Engineer: The target is UPF0102 protein DealDRAFT_1984, from Bacillota: MKTLGQKGEELAVDHLRRAGYLILARNWRCERGEIDIVAKAGNILVFVEVKTRRSSRLGTPQEAVDFRKQEKLRHLAYRFINATGITAAEYRFDVAAVNAKNNTVTIIKNAF

The starting nanobody, numbered sequentially along its chain: EVQLVESGGGLVQPGGSLRLSCAASGVTSSNNLMGWFRQAPGKGREFVATHLNYGGEGRTNYADSVKGRFTISRDNAGNSVYLQMNSLRAEDTAVYYCLFFRLVSSTGEPSGQYWGQGTQVTVSS

The two are predicted to dock like this:
């Protein structure tokens, strides 16, 4: 049985693929942590944080990434580029907000 | 504004050595990645080597095709990057480009990807 997080990631990957993104890595890991999804949208290298919920509360900022997590993700992005040599003309950090109750995915581009 | 100046390219026989230099100016951030990419005629730009400075820690990476032959390094200030190329082969012939890369910082410095003008390396008997 898949966890809530595993289901959310699969929904996000499927959504990104249907939108024409090339998935470069899932759960890319180093000793400092992990990046949920690394993808390429044309000439843009996109680092995606997946946020999954079972229900929607009106007005909740669940899609926001706190400052400390933003810094961690920037560090991990540097580590990915250094480790792989993959570059692009532009770089972006997105949030994939997943509602697991109704299987919907919203991509918040340039989340931070 | 970050500006990059490469030097050290030239003509060399197979088995020879060259040392490329890239000086970055306008750098204000200590967290950044510098490196070297190359482009042979009719091909895309390919990764050669990178040096990441982050939190006072340096990390390097190399393309498989150059491991053991090329060494990337930085000066003490971190604003110049070097590529020592040994045991050069005809396949190393390319224009070599310096890369400087910085993601947006928590202190508000903008992200930027900067390329030098390139320096020609030709390995020919």
């Amino acid at each position: 049985m898949k966890t809530l997080g595993q289901k959310g990631e699969e929904l996000a990957v499927d959504h990104l693929r249907r939108a024409g993104y090339l998935i470069l890595a899932r759960n890319w890991r180093c000793e400092r942590g992990e990046i949920d999804i690394v993808a390429k949208a044309g000439n843009i290298l996109v680092f995606v944080e997946v946020k999954t919920r079972r229900s929607s509360r009106l007005g909740t900022p669940q899609e926001a990434v706190d400052f400390r997590k933003q810094e961690k993700l920037r560090h991990l992005a540097y580590r990915f580029i250094n480790a792989t040599g993959i570059t692009a003309a532009e770089y972006r950090f997105d949030v994939a907000a997943v509602n697991a109750k109704n299987n919907t995915v919203t991509i918040i581009k340039n989340a931070f | 504004e970050v500006q990059l100046v490469e030097s050290g390219g030239g003509l060399v026989q197979p088995g020879g050595s060259l040392r490329l230099s890239c000086a970055a100016s306008g750098v204000t951030s200590s967290n950044n990645l510098m490196g070297w990419f190359r482009q042979a005629p009719g091909k895309g730009r390919e990764f050669v080597a990178t040096h990441l400075n982050y939190g006072g820690e340096g990390r390097t990476n190399y393309a498989d095709s150059v491991k053991g032959r090329f060494t990337i390094s930085r000066d003490n200030a971190g604003n110049s990057v070097y590529l020592q190329m040994n045991s050069l082969r005809a396949e190393d012939t390319a224009v070599y480009y310096c890369l400087f890369f910085r993601l947006v910082s928590s202190t508000g410095e903008p992200s930027g990807q900067y390329w030098g003008q390139g320096t020609q390396v030709t390995v020919s008997s």

Analyst: Every structure and binding effect here is a model's prediction, with no experiment behind it.

Engineer: Take N31->D + F101->H + S106->K. N31's backbone hydrogen-bonds to target Y78, F101 rests against target Y78, I81 and Y91, and S106 meets target F67 and E71. What happens to affinity?

Analyst: Predicted affinity falls sharply, with no reliable pose. Histidine may be too polar for F101's hydrophobic patch, though the mutations can't be separated.

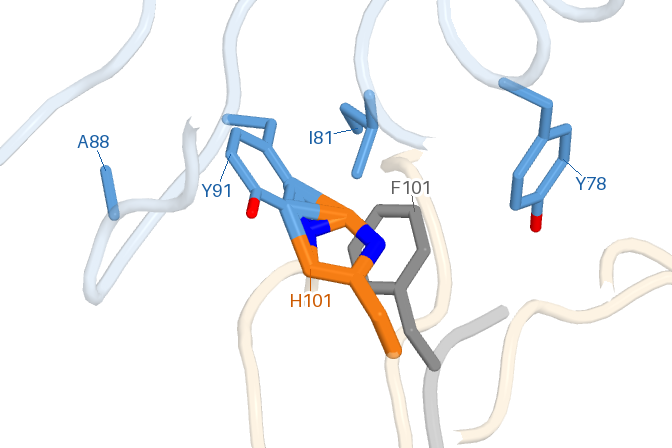
F101->H near target Y78, I81 and Y91, with old side chains gray, new ones orange and target residues blue. The close-ups each come from a single predicted structure, whose polar contacts are dashed; the text counts only contacts that most of the models share.

Engineer: Is L33->M + Y54->F + Q113->K expected to raise affinity? L33 touches target I81 and N82, Y54 touches target H75 and Y78, and Q113 hydrogen-bonds to target A88 and Y91.

Analyst: No, a large decrease is expected, and the placement is uncertain. Lysine cannot accept hydrogen bonds as glutamine can, which may contribute.

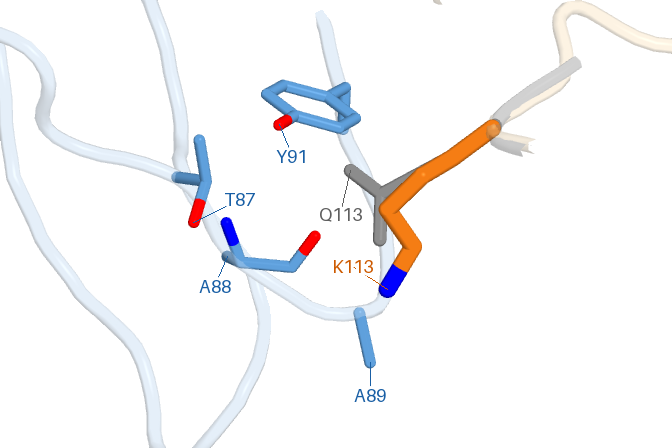
Q113->K near target A88 and Y91, overlaid on the earlier pose.

Engineer: L52 lies against target Y78, R79 and N82. Does L52->W + Y54->F + F101->E strengthen the hold?

Analyst: No, modelled binding is far weaker, with no settled pose. Tryptophan may crowd the target helix, and glutamate brings charge to a hydrophobic patch.

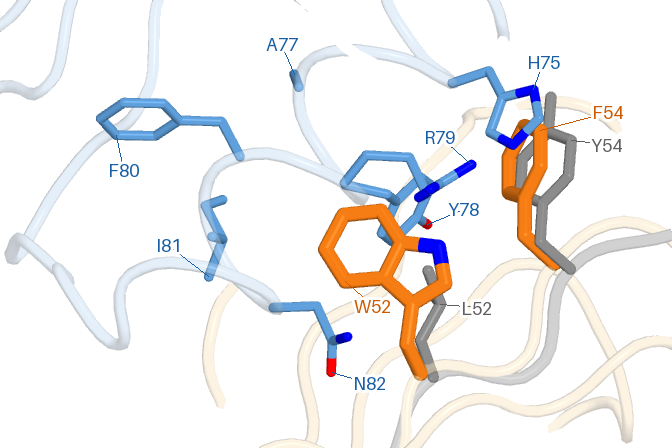
L52->W + Y54->F near target H75, Y78 and R79, overlaid on the earlier pose.

Engineer: Evaluate L33->Y + L52->R + Y54->I, at positions that line the target helix from H75 to N82.

Analyst: Computed affinity drops steeply, and no clear docking emerges. The new arginine could repel target R79.

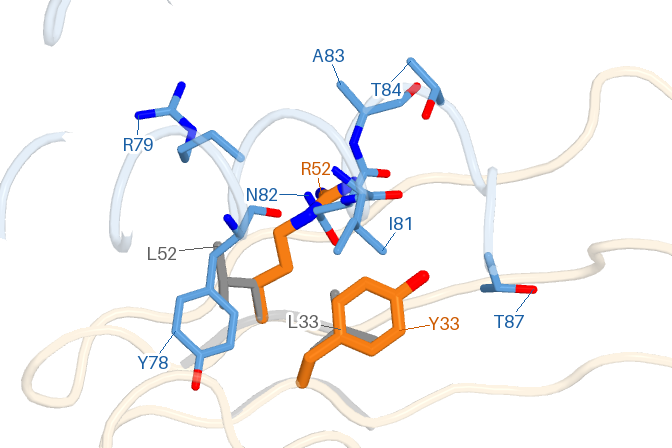
L52->R + L33->Y near target R79, I81 and N82, overlaid on the earlier pose.

Engineer: Should L52->E + R102->E + V104->G raise affinity? L52 borders target R79, R102 only grazes target Y78, and V104's backbone hydrogen-bonds to target R74.

Analyst: No, little change is expected, so the start remains the working design. E52 forms a salt bridge with target R79, and Y54 gains hydrogen bonds to target E71. However, G104 loses the bond to target R74, and T50 its bond to target N82's backbone. Gains and losses plausibly cancel.

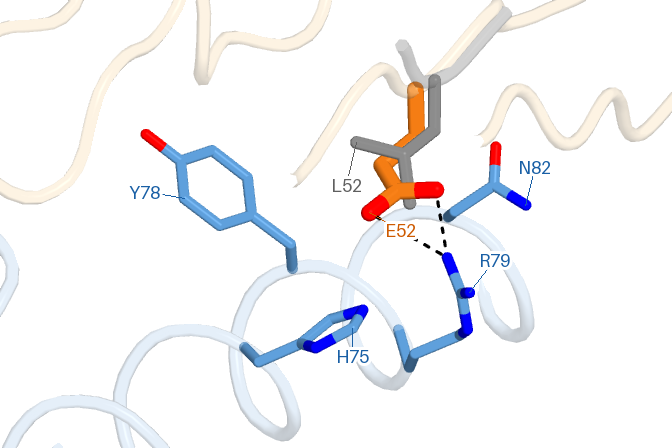
L52->E near target Y78, R79 and N82.

Engineer: L103 nestles among target R74, A77, Y78, Y91 and F93. Does Y54->G + L103->Y + V104->Q tighten binding?

Analyst: No, predicted binding weakens greatly, without a trustworthy pose. Tyrosine may overfill leucine's niche, while glycine removes the ring beside target H75 and Y78.

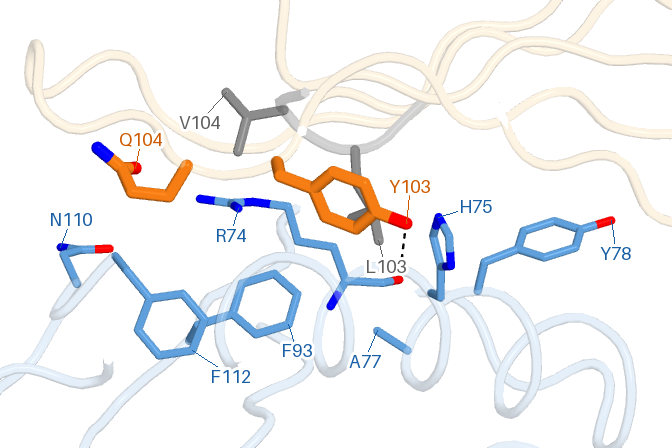
L103->Y + V104->Q near target R74, Y78 and F93.

Engineer: T50 hydrogen-bonds to target N82's side chain and backbone. What is the effect of L33->N + T50->I + Y54->F?

Analyst: Modelled affinity plunges, leaving the pose unresolved. Isoleucine lacks threonine's hydroxyl, and asparagine probably suits target I81 less well than leucine.

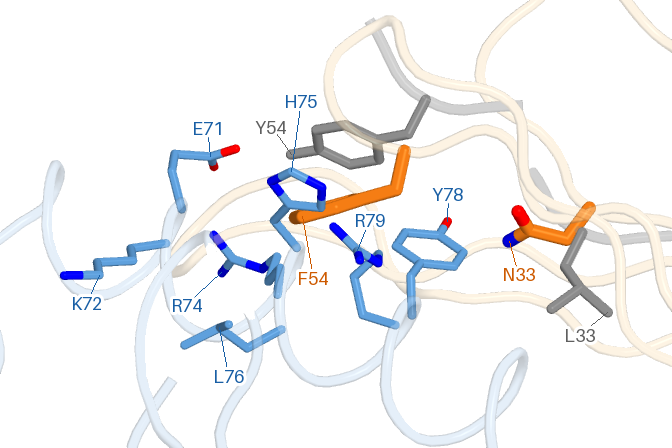
Y54->F + L33->N with target H75, Y78 and R79, overlaid on the earlier pose.

Engineer: N32 just brushes target Y78, while F101 and Q113 both reach target Y91. Is a gain expected from N32->Y + F101->E + Q113->I?

Analyst: No, a large loss is expected, with no dependable placement. The chemistry looks reversed: a charge replaces an aromatic ring, and a hydrocarbon replaces a hydrogen-bonding amide.

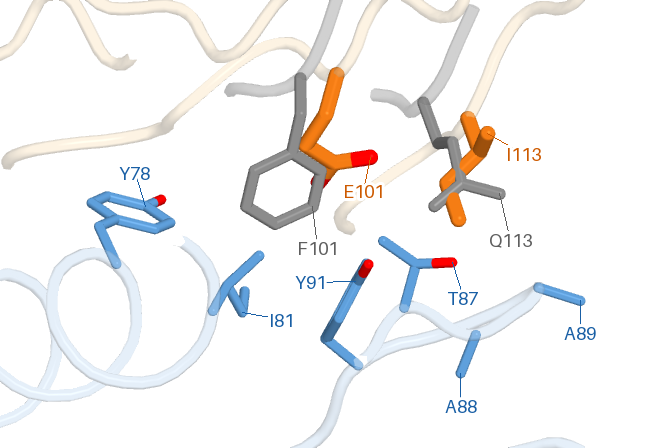
F101->E + Q113->I near target I81, A88 and Y91.

Engineer: R59 forms a salt bridge with target E31 and lies against the like-charged target R79. Does Y54->F + R59->N + L103->T strengthen binding?

Analyst: No, computed binding is much weaker and the pose uncertain. Asparagine gives up the salt bridge, and threonine may underfill L103's niche. Y54->F recurs in these losses, but never alone, so its share is unknown.

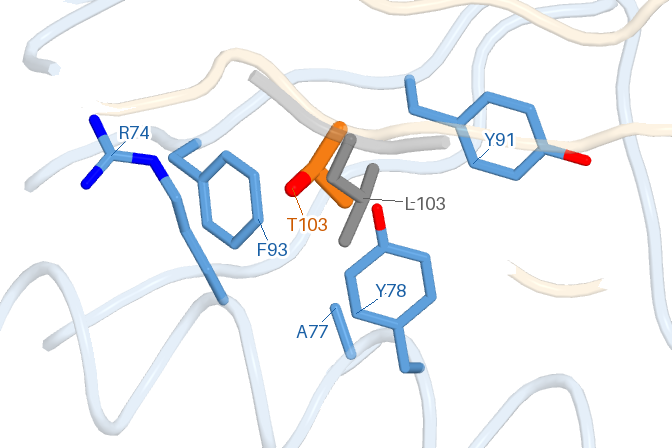
L103->T near target R74, Y78 and F93.

Engineer: Assess L52->V + R59->G + S106->D. L52 and R59 flank target R79, and S106 hydrogen-bonds to target E71.

Analyst: Predicted affinity decreases heavily, with no firm docking. The smaller residues likely leave a gap, and aspartate could repel target E71.

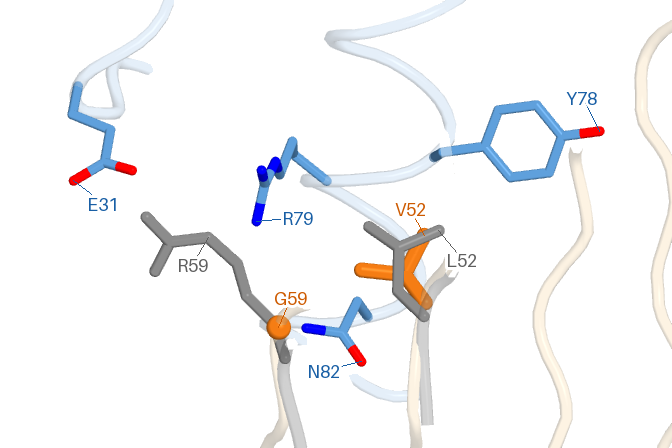
L52->V + R59->G near target E31, R79 and N82.

Engineer: Is L33->Y + Y54->R + F101->V likely to improve affinity? L33 and F101 share target I81, and Y54 and F101 share target Y78.

Analyst: No, a steep decline is expected, and no convincing pose appears. Valine is hydrophobic but may be too short to replace the ring, and arginine would approach an already positive helix.

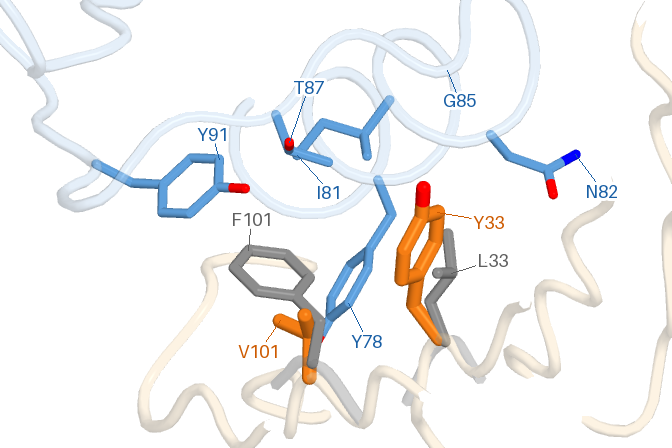
L33->Y + F101->V near target Y78, I81 and Y91, overlaid on the earlier pose.

Engineer: Does N32->Q + L103->Y + S106->V firm up the hold? N32 skims target Y78, L103 sits against it, and S106 bonds to target E71.

Analyst: No, modelled binding is far weaker, with the placement in doubt. Tyrosine may again be too bulky, and valine cannot supply serine's hydroxyl.

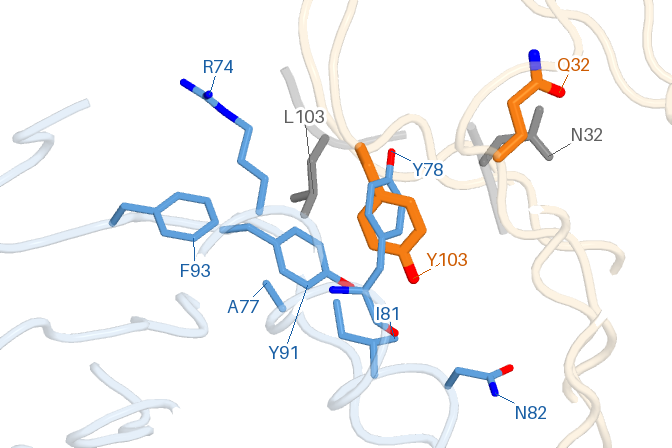
L103->Y + N32->Q near target Y78, Y91 and F93, overlaid on the earlier pose.

Engineer: Evaluate L52->I + R102->P + V104->P. L52 and, faintly, R102 touch target Y78, and V104's backbone bonds to target R74.

Analyst: Computed affinity falls a long way, without a credible pose. Proline restricts the backbone, so placing it on both sides of L103 may distort CDR3.

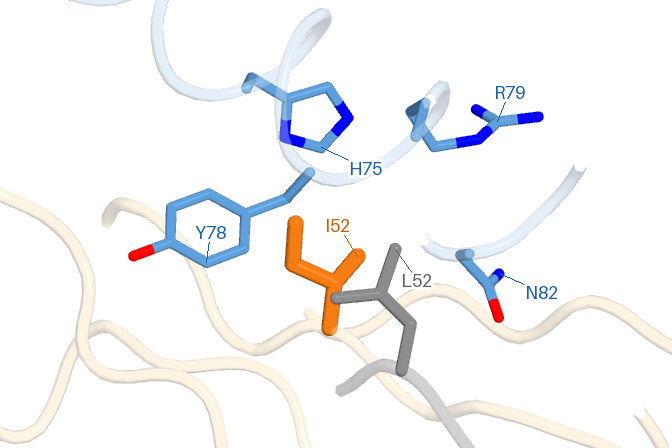
L52->I near target Y78, R79 and N82.

Engineer: Should L33->I + L103->V + S105->T increase affinity? The leucines contact the target helix, while S105 has no lasting contact.

Analyst: No, a large decrease is expected, and the docking is unclear. These mutations look conservative, but each adds a branch next to the backbone, which could alter fit or loop shape.

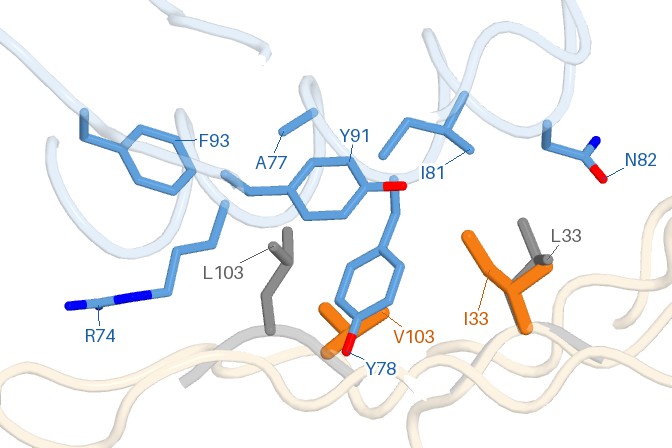
L103->V + L33->I near target Y78, I81 and F93, overlaid on the earlier pose.

Engineer: Does L52->E + Y54->S + S106->R strengthen binding? The old residues touch target R79, H75 and E71, respectively.

Analyst: No, predicted binding is much weaker, with no reliable pose. E52 is tolerated in an earlier variant, so suspicion falls on the lost ring at 54 or the bulky arginine at 106.

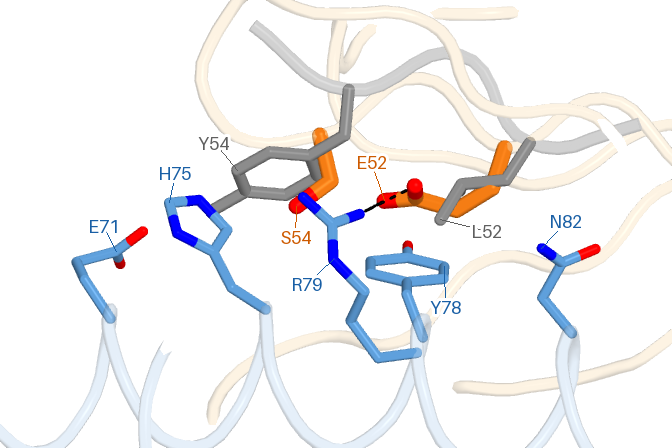
L52->E + Y54->S near target H75, Y78 and R79.

Engineer: What does E57->I + V104->P + G112->K do to affinity? E57 forms a salt bridge with target R32, V104's backbone bonds to target R74, and G112 has no steady partner.

Analyst: Predicted affinity increases, and this becomes the working design. P104 keeps the backbone bond and adds contact with target Y91 and F93, while Q113 settles against target Y91. Neither I57 nor K112 engages the target consistently, so that salt bridge seems dispensable. Proline here, with R102 retained, may hold CDR3 in a useful shape, though no variant isolates it.

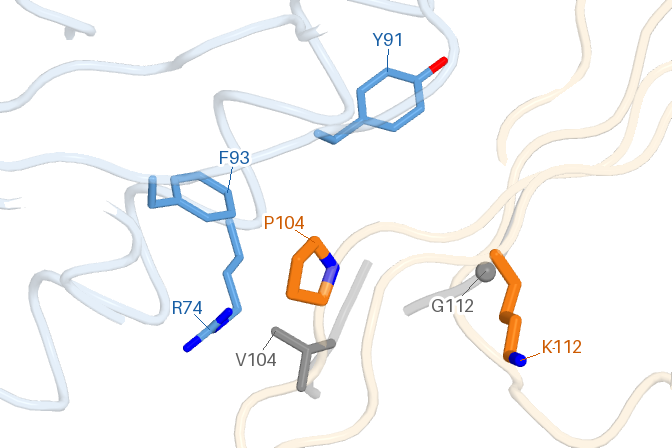
V104->P + G112->K with target R74, Y91 and F93.

Engineer: In this working design, S111 touches target Y91, while E109 and P110 have no stable contacts. Is E109->S + P110->S + S111->Q expected to raise affinity?

Analyst: Yes, a large increase is expected, making this the working design. None of the new residues holds a steady contact. T107 now meets target F112, while L103 loses target A77 and Y91, and S106 loses target F67. The contacts don't explain the gain, which may come from a change in loop shape.

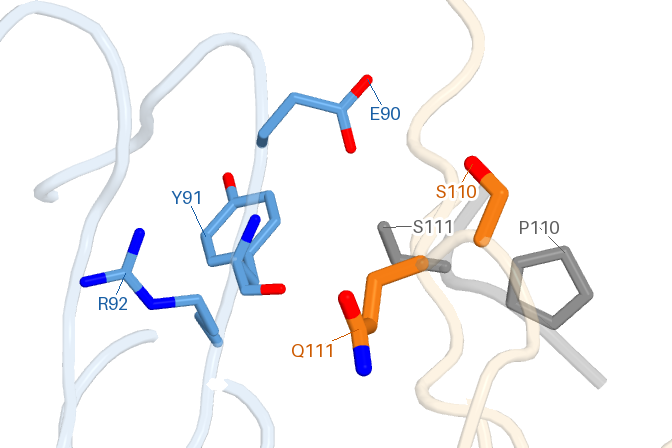
S111->Q + P110->S with target E90, Y91 and R92.

Engineer: L33 still touches target I81 and N82, R102 grazes target Y78, and S105's backbone now hydrogen-bonds to target R74. Does L33->V + R102->I + S105->Y strengthen the hold?

Analyst: No, modelled binding gets weaker, and the nanobody shifts. V33 moves to target I86, I102 has no steady partner, and Y105 bonds backbone to backbone with target L24 and R26. T107 leaves target F112. The new contacts apparently don't make up for those lost.

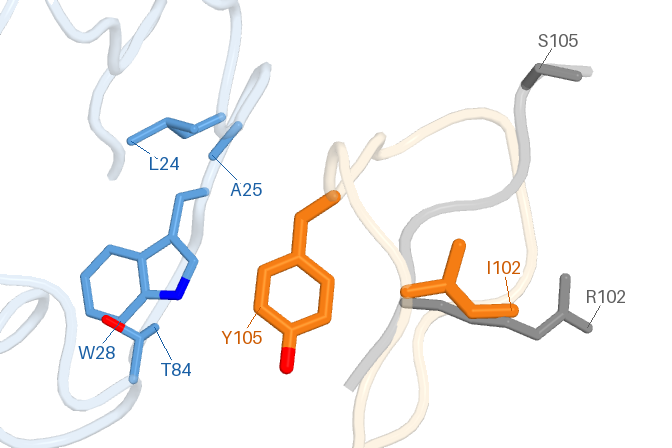
S105->Y + R102->I with target L24, A25 and W28, the old binder overlaid on the new pose.

Engineer: Evaluate L52->M + Y54->N + S110->L. L52 and Y54 both lean on target Y78, and S110 has no regular contact.

Analyst: Computed affinity decreases sharply, with no settled pose, so the working design stays. Asparagine probably cannot replace tyrosine's broad surface, though the other mutations may contribute.

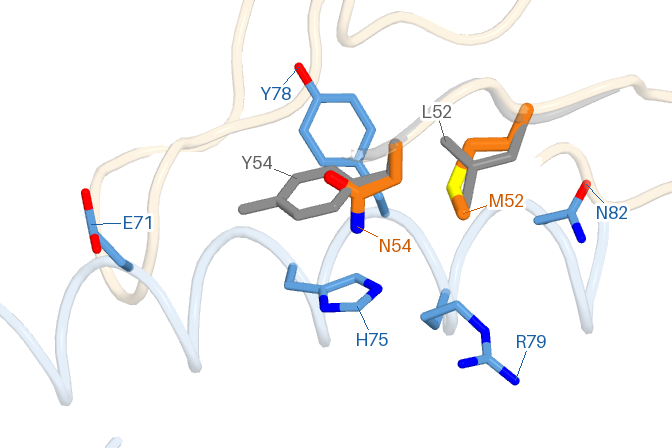
L52->M + Y54->N near target H75, Y78 and R79, overlaid on the earlier pose.

Engineer: Which design comes out best?

Analyst: The one carrying E57->I + V104->P + E109->S + P110->S + S111->Q + G112->K. It is predicted to bind far better than the start, with a confidently modelled interface: EVQLVESGGGLVQPGGSLRLSCAASGVTSSNNLMGWFRQAPGKGREFVATHLNYGGIGRTNYADSVKGRFTISRDNAGNSVYLQMNSLRAEDTAVYYCLFFRLPSSTGSSQKQYWGQGTQVTVSS

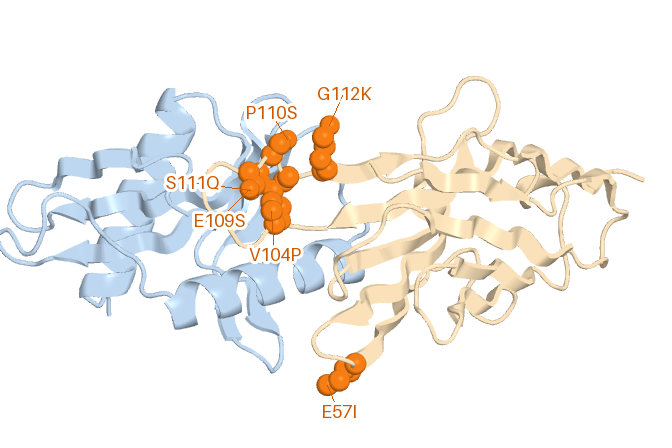
The final complex, with the target pale blue, the binder pale orange and mutated side chains as orange spheres.

Engineer: What does this target want from a binder?

Analyst: The predictions favor covering the target helix around Y78, I81 and N82, along with nearby Y91 and F93. On the binder, that means leucines at 33 and 103, aromatic rings at 54 and 101, and leucine at 52, where glutamate can be tolerated. Framework F37 and F47 rest on the target loop around G85.

They also favor keeping the polar partners: T50 and N61 for target N82, R59 for target E31, Q113 for target A88 and Y91, and the backbone of P104 and S105 for target R74.

The predicted gains come from variants that leave the hydrophobic core alone and change mainly the periphery of CDR3. Avoid resizing or charging positions 33, 54, 101 and 103. Every variant mutating any of them fares worse, although with mutations always combined, each position's importance remains an inference.